The target is an S24 family peptidase from Phocaeicola: MLSSESEKEEKLPSVNQTYEGAPYFNVDFIGGFDVIVNDQTRNPDFYINYPPYNQEGVVWCNLTGHSMEPEISNGDIIALREVTTPIQYLPAGEIYGIVTEEYRTVKRVRLSQKEGFVRLIPSNKSEEFCEQEIPISMILKVYAVLGSIRKFF

The starting nanobody, numbered sequentially like the target: QVQLQESGGGLVQPGGSLRLSCAASGSTSSIVNIGWYRQAPGKQREQVATIFRKGKINYADSVKGRFTISRDNAKNTVYLQMNSLKPEDTAVYYCNAVTRTRSGGIENSWGQGTQVTVSS

Modelled complex:
């Protein structure tokens, strides 16, 4: 009886056991995640295997700050993928990590009615967190925020 | 740490003018942008005018052509010249500075606010 044997064994052709899942760096997006990833002088602290986010180019790191609460809480872990499409052509209203010439931030982004500007929109509606319009020319890198892991401990 | 002090608010008739001042003190070299927000009762605080570090200026559409933001770097002071005031401009006006933190993010600093009332 040969029905119990599979003649077709699917190999995971390029999977390296060291790199199962997307890399996690124990660094804050705010504190220079982009420099660390580009410099490649630091190994990942570990890997997070979540198949929807195991695409090439996905990286996990920490996010500090309260401007995206309750959607993303201070200390949460976020999945990021760098996007090279100019920000004015990216899906509006989604969450992006923005690296500017001055700072790094995570916000919802929409186009401004004003040419050459984008709106950075906090999820936290407390009075201290306000929407800002900034010049697109300030923006150096954009990351799509794909998802997050909420940490309680 | 940046402290902000507004002045120059008051009561004015429609069509009138006011000049708001915002004096910044403390770690002013960390300021990335500085400007003015306003909040009317029951509404969210909204951007009015902002000067960015490299001199670019953003105005809300509702005030463009009527309001002028400027700064005096020697005095660490930002001004908002408000002309052709309308009842819709009635709000508490807040000075806001966005500062770069040591960690590489941003922090908002707010003044206490100054009331501007435009009524006949």
């Amino acid at each position: 009886m040969l029905s119990s044997e599979s003649e077709k064994e699917e190999k995971l052709p390029s999977v390296n056991q060291t790199y199962e899942g997307a890399p996690y760096f124990n660094v804050d997006f705010i504190g220079g995640f982009d420099v660390i990833v580009n410099d490649q002088t630091r190994n990942p602290d570990f890997y997070i295997n979540y198949p929807p986010y195991n695409q090439e180019g996905v990286v996990w790191c920490n996010l500090t700050g309260h401007s995206m609460e309750p959607e993303i809480s201070n200390g949460d872990i976020i999945a990021l993928r760098e996007v090279t499409t100019p920000i004015q052509y990216l899906p509006a209203g989604e969450i992006y990590g923005i690296v500017t010439e001055e700072y790094r931030t995570v916000k919802r982004v929409r186009l401004s009615q004003k040419e050459g500007f984008v709106r950075l929109i906090p999820s936290n509606k407390s009075e201290e967190f306000c929407e800002q319009e900034i010049p697109i020319s300030m923006i150096l890198k954009v990351y799509a925020v794909l998802g997050s892991i909420r940490k309680f401990f | 740490q940046v402290q902000l002090q507004e002045s120059g608010g008051g009561l004015v008739q429609p069509g009138g003018s006011l000049r708001l001042s915002c004096a910044a003190s403390g770690s002013t070299s960390s300021i990335v942008n500085i400007g003015w927000y306003r909040q009317a009762p029951g509404k969210q605080r909204e951007q009015v005018a902002t000067i960015f570090r490299k001199g670019k200026i953003n105005y809300a559409d509702s005030v463009k052509g009527r309001f002028t933001i400027s700064r005096d770097n020697a005095k660490n002071t930002v001004y908002l010249q408000m002309n052709s005031l309308k009842p819709e401009d009635t709000a508490v006006y807040y000075c806001n500075a966005v500062t770069r933190t040591r960690s590489g993010g941003i922090e908002n600093s707010w003044g206490q606010g100054t009331q501007v009332t435009v009524s006949s």

The structures and binding effects described here, however plausible, are computed predictions rather than measurements.

## Mutant 1

Binder Asn33 (CDR1) and Asn108 (CDR3) graze target Gln132, and Asn108 also brushes target Glu128. Is binding enhanced by Asn33→Thr + Asn108→Gly?

Prediction: No, greatly diminished. No reliable bound structure emerges, and these faint contacts do not explain the loss.

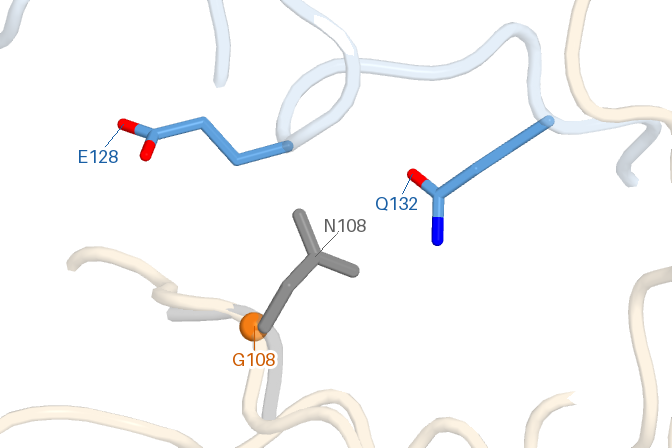
Asn108→Gly near target Glu128 and Gln132, with the old side chain gray, the new residue orange and target residues blue. In every panel, a dashed line is a polar contact in that particular model; the text counts only contacts that most of the models share.

## Mutant 2

Would Asn108→Tyr alone, beside target Glu128 and Gln132, disrupt binding?

Prediction: No, it enhances binding. The ring rests against target Gln132, probably covering surface that asparagine barely reaches. This mutant becomes the incumbent, the design to build on.

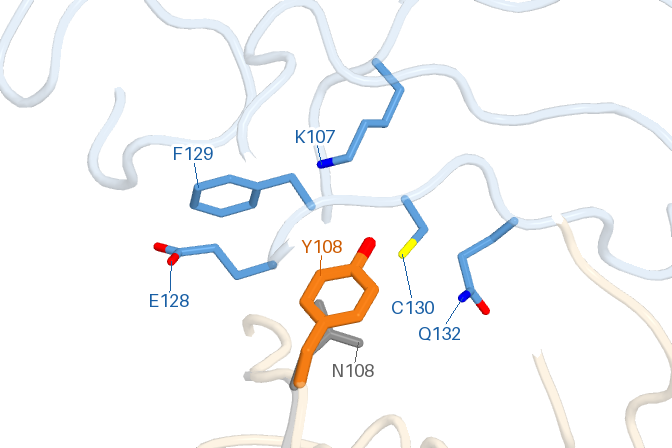
Asn108→Tyr near target Glu128, Phe129, Cys130 and Gln132.

## Mutant 3

In CDR2, Phe52 nestles against target Ile134, Pro135 and Met138. In CDR3, Arg100 meets target Glu102, Ser103 skims target Ile30 and Gly31, and Gly104 hydrogen-bonds to target Arg104, backbone to backbone. Would Phe52→Tyr + Arg100→Lys + Ser103→Ile + Gly104→Pro give you a better binder?

Prediction: No, a far worse one, with no dependable placement. Proline lacks a backbone NH and may break the pairing, though any of the changes could contribute.

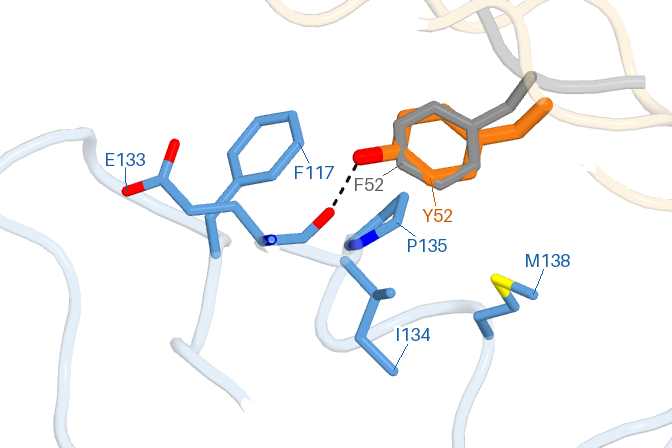
Phe52→Tyr near target Ile134, Pro135 and Met138.

## Mutant 4

Binder Ser103 skims target Ile30 and Gly31, while Tyr108 leans on target Gln132. Is binding enhanced by Ser103→Thr + Tyr108→Asn?

Prediction: No, diminished. Thr103 adds no contact. Asn108 hydrogen-bonds to target Gln132, but framework Tyr37 loses its own bond there. Removing the ring is the likely cost.

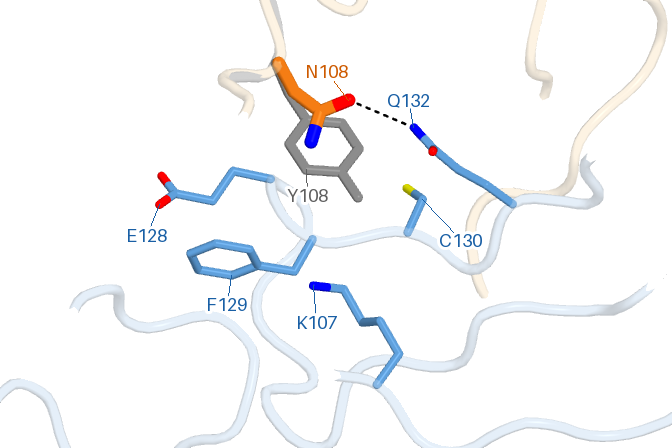
Tyr108→Asn near target Cys130 and Gln132.

## Mutant 5

In CDR2, Lys56 lies against target Phe117 and Pro135, and Asn58 hydrogen-bonds to target Lys114 and Glu133. In CDR3, Val98 grazes target Gln132, where Tyr108 rests. Would Lys56→Ile + Asn58→Asp + Val98→Ile + Tyr108→Asn disrupt binding?

Prediction: Yes, severely. Ile98 sits closer to target Gln132, but the ring is gone and Ile56 loses target Phe117. Asp58 gives up the hydrogen bonds and probably repels target Glu133.

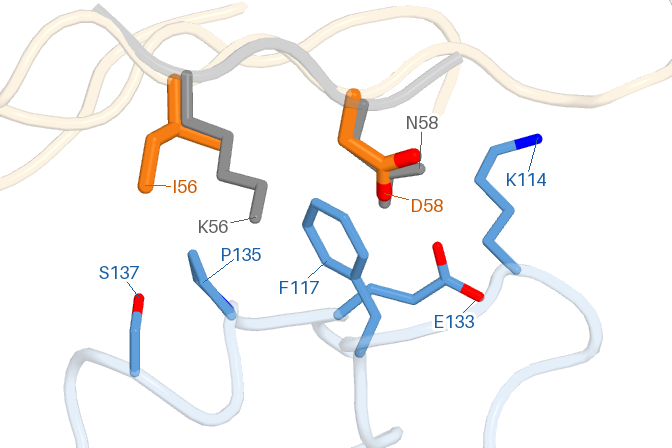
Asn58→Asp + Lys56→Ile near target Lys114, Phe117, Glu133 and Pro135.

## Mutant 6

In CDR2, Arg53 forms a salt bridge with target Glu102, and Ile57 brushes target Phe117. In CDR3, Asn96 grazes target Gln132, and Gly104 pairs with target Arg104. Would Arg53→Tyr + Ile57→Tyr + Asn96→Phe + Gly104→Ser make a better binder?

Prediction: No, a far worse one. Tyr53, Phe96 and Ser104 meet target Glu102, Gln132 and Gly31 respectively, but apparently cannot make up for the lost salt bridge and backbone pairing. Binder Tyr37 and Tyr108 also let go of target Gln132.

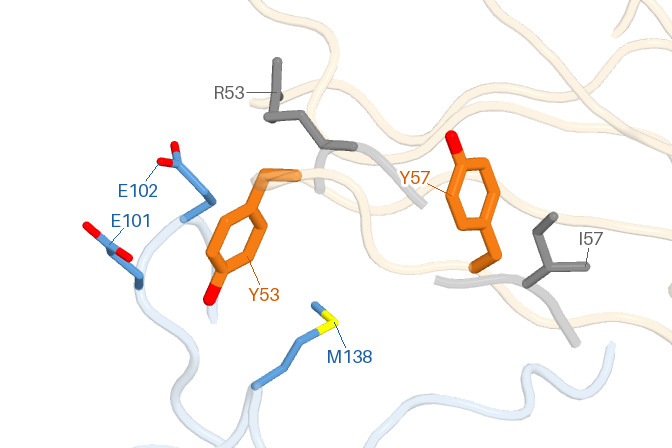
Arg53→Tyr + Ile57→Tyr with target Glu101, Glu102 and Met138.

## Mutant 7

Binder Ser103 only skims target Ile30 and Gly31. Is binding enhanced by Ser103→Gly?

Prediction: No, essentially unaltered, so the incumbent stays. Glycine skims the same residues, suggesting the hydroxyl is dispensable. Framework Arg45 loses its salt bridge to target Glu127 without evident cost.

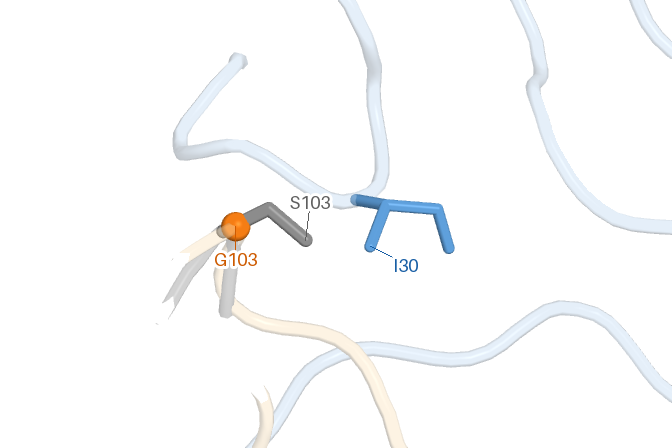
Ser103→Gly near target Ile30.

## Mutant 8

Binder Lys56 contacts target Phe117 and Pro135. In CDR3, Gly104 pairs with target Arg104, Gly105 brushes target Ile30, Tyr103 and Arg104, and Tyr108 covers target Gln132. Would Lys56→Arg + Gly104→His + Gly105→Asp + Tyr108→Arg disrupt binding?

Prediction: Yes, severely, leaving no convincing complex. Replacing both glycines may distort the loop, but no change is isolated.

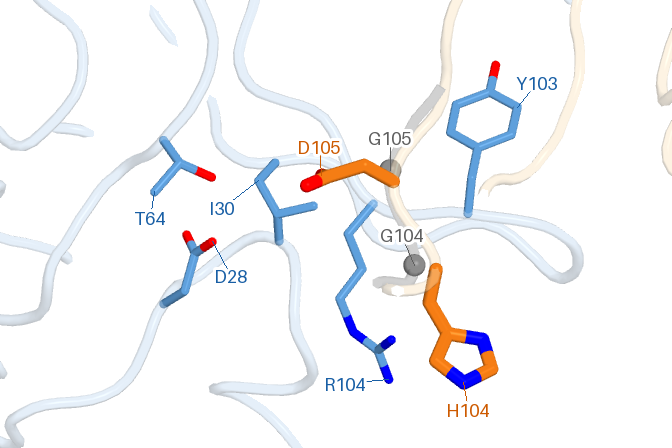
Gly105→Asp + Gly104→His, overlaid on the incumbent's pose, near target Ile30, Tyr103 and Arg104.

## Mutant 9

Thr99 in CDR3 has no consistent target contact. Would ordering Thr99→Ser give you a better binder?

Prediction: No, an equivalent one, and the incumbent stays. Serine also stays clear of the target, so the missing methyl probably matters little.

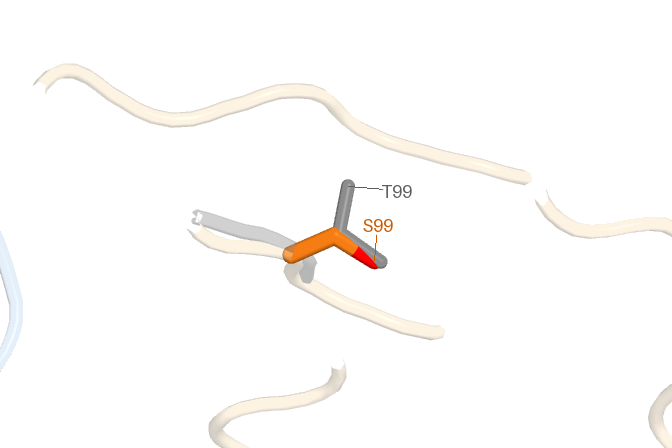
Thr99→Ser, with no target residue close enough to draw.

## Mutant 10

Val98 in CDR3 lightly touches target Gln132. Is binding enhanced by Val98→Ala?

Prediction: No, greatly diminished. Alanine has no lasting target contact, but losing so light a touch does not explain so large a drop.

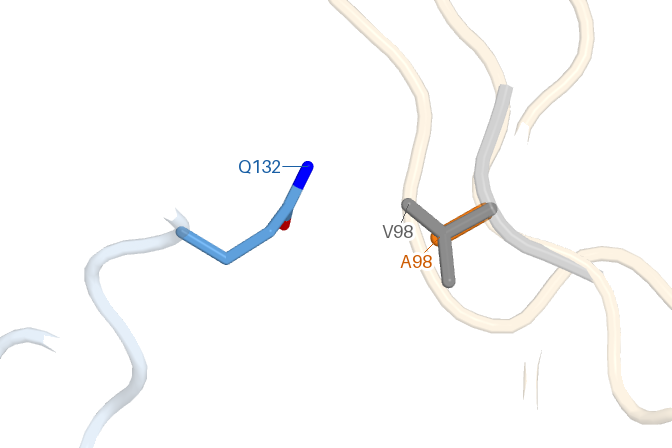
Val98→Ala near target Gln132.

## Mutant 11

Binder Gly104 pairs with the backbone of target Arg104. Would Gly104→Glu disrupt binding?

Prediction: Yes, severely. A salt bridge to the same arginine replaces the backbone bond. Glycine's small size and flexibility seem to matter more here than complementary charge.

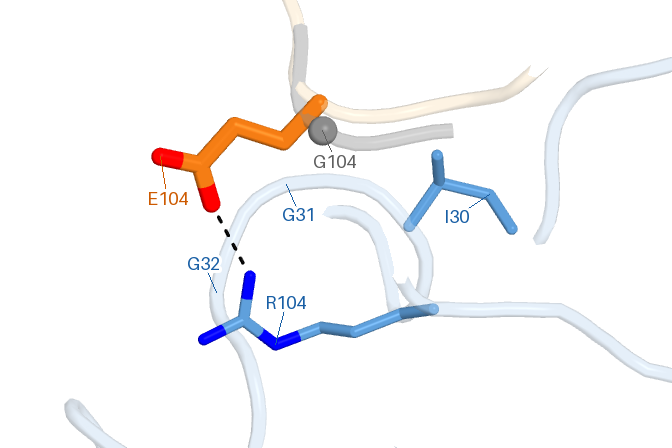
Gly104→Glu near target Ile30, Gly31 and Arg104.

## Mutant 12

In CDR3, Ile106 sits against target Tyr103, and Tyr108 against target Gln132. Would Ile106→Met + Tyr108→Pro give you a better binder?

Prediction: No, a far worse one, whose placement is uncertain. Proline removes the ring and may bend the loop, while methionine's share is unknown.

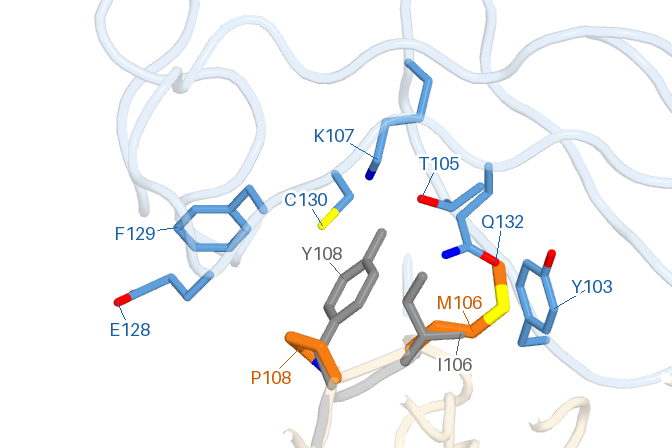
Ile106→Met + Tyr108→Pro, overlaid on the incumbent's pose, near target Tyr103 and Gln132.

## Mutant 13

Binder Lys56 contacts target Phe117 and Pro135, Thr99 has no regular partner, Ser103 skims target Ile30 and Gly31, and Ile106 meets target Tyr103. Is binding enhanced by Lys56→Val + Thr99→Ser + Ser103→Gly + Ile106→Val?

Prediction: Yes, enhanced, and all four changes join the incumbent. Both valines keep their predecessors' partners, binder Asn96 gains a hydrogen bond to target Gln132, and Tyr108 reaches target Phe129. Compact valines may suit these nonpolar surfaces, and the other changes are neutral alone, but neither valine is tested separately.

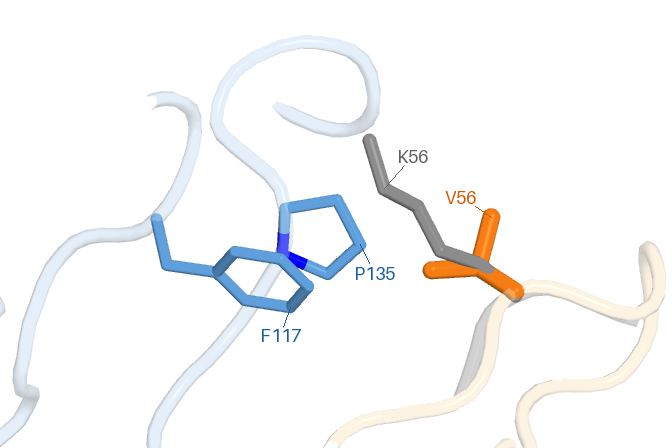
Lys56→Val near target Phe117 and Pro135.

## Mutant 14

The backbone of Tyr59 (CDR2) hydrogen-bonds to target Lys114, and binder Val98 now presses against target Gln132. Would Tyr59→Glu + Val98→Ala disrupt binding?

Prediction: No, it enhances binding, and both changes are kept. Each new residue merely grazes the old partner, while binder Arg53 settles back against target Glu102. Glu59 might attract target Lys114, but the contacts do not explain why Ala98, so costly earlier, is now tolerated.

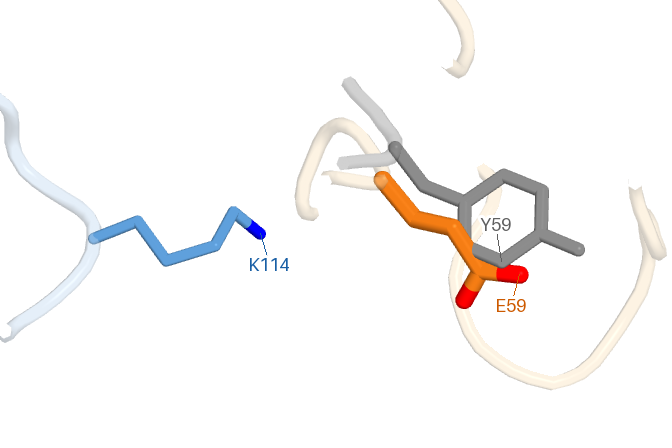
Tyr59→Glu near target Lys114.

## Mutant 15

Binder Gly104 still pairs with target Arg104, and Tyr108 now covers target Cys130 and Gln132. Would Gly104→Trp + Tyr108→Asn make a better binder?

Prediction: No, a worse one. The binder shifts, with tryptophan lodging among target residues including Leu80, Val99 and Tyr143, and its backbone bonding to target Asn62 and Thr64. Asn108 makes only faint contact, Tyr37 loses its hydrogen bonds and Val56 leaves target Phe117, which probably outweighs the gains.

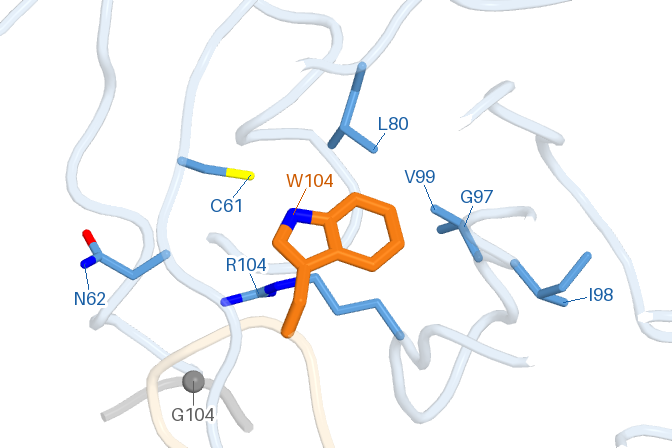
Gly104→Trp near target Leu80, Val99 and Arg104, with the old binder overlaid on the new pose.

## Mutant 16

Binder Phe52 spans target Ile134, Pro135 and Met138. Is binding enhanced by Phe52→Val?

Prediction: No, diminished. Valine reaches only target Pro135 and is probably too small for this hydrophobic patch.

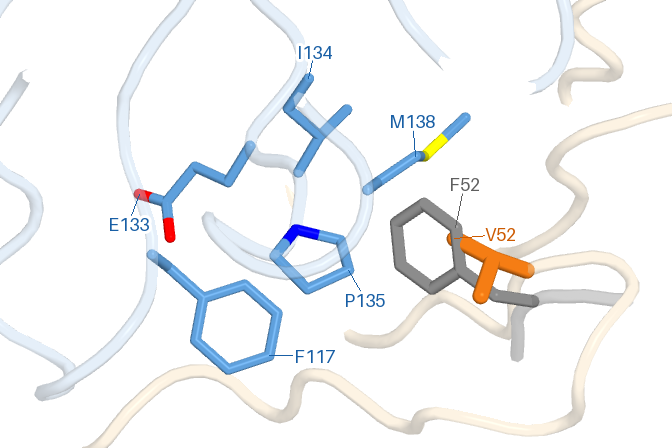
Phe52→Val near target Ile134, Pro135 and Met138.

## Mutant 17

Val32 (CDR1) and Val106 (CDR3) both rest on target Tyr103, and Val32 also meets target Glu102. Would Val32→Arg + Val106→Lys disrupt binding?

Prediction: Yes, severely, and no trustworthy complex appears. Long, charged side chains probably fit poorly around the target's aromatic ring.

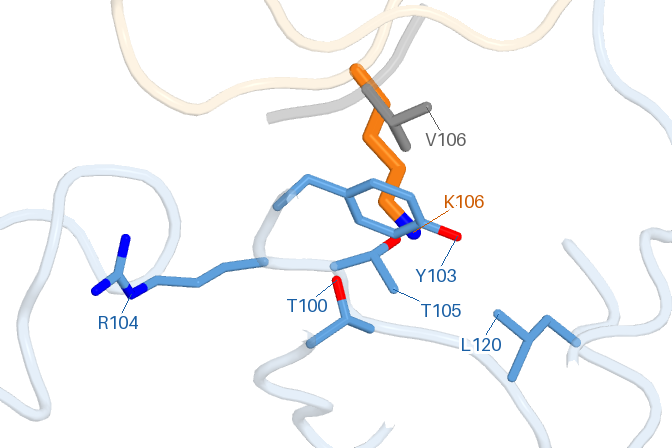
Val106→Lys, overlaid on the incumbent's pose, near target Tyr103 and Thr105.

## What the target wants

The best design is mutant 14, predicted to bind far better than the start. It carries Lys56→Val + Tyr59→Glu + Val98→Ala + Thr99→Ser + Ser103→Gly + Ile106→Val + Asn108→Tyr.

Its sequence: QVQLQESGGGLVQPGGSLRLSCAASGSTSSIVNIGWYRQAPGKQREQVATIFRKGVINEADSVKGRFTISRDNAKNTVYLQMNSLKPEDTAVYYCNAASRTRGGGVEYSWGQGTQVTVSS

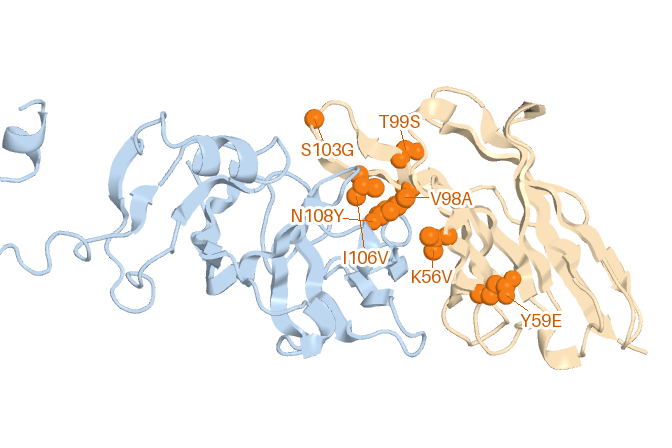
The final complex, with the target pale blue, the binder pale orange and side chains that differ from the start as orange spheres.

The predictions most clearly favor three binder residues: Phe52 across the hydrophobic patch at target Ile134, Pro135 and Met138, Gly104 for backbone pairing with target Arg104, and Tyr108 against target Cys130 and Gln132. Binder Asn33, Tyr37 and Asn96 hydrogen-bond to that same glutamine, and framework Trp110 meets the cysteine.

On weaker evidence, from combined changes, they favor valines at 32 and 106 beside target Tyr103, valine at 56 against target Phe117 and Pro135, and neutral Asn58 beside target Glu133. Positive Arg53, Lys54 and Arg100 complement target Glu101 and Glu102.

They disfavor replacing binder Gly104 or removing the rings at 52 and 108 and, less certainly, proline in CDR3 or charges at 32, 58 and 106. Alanine at 98 appears to depend on the changes that accompany it.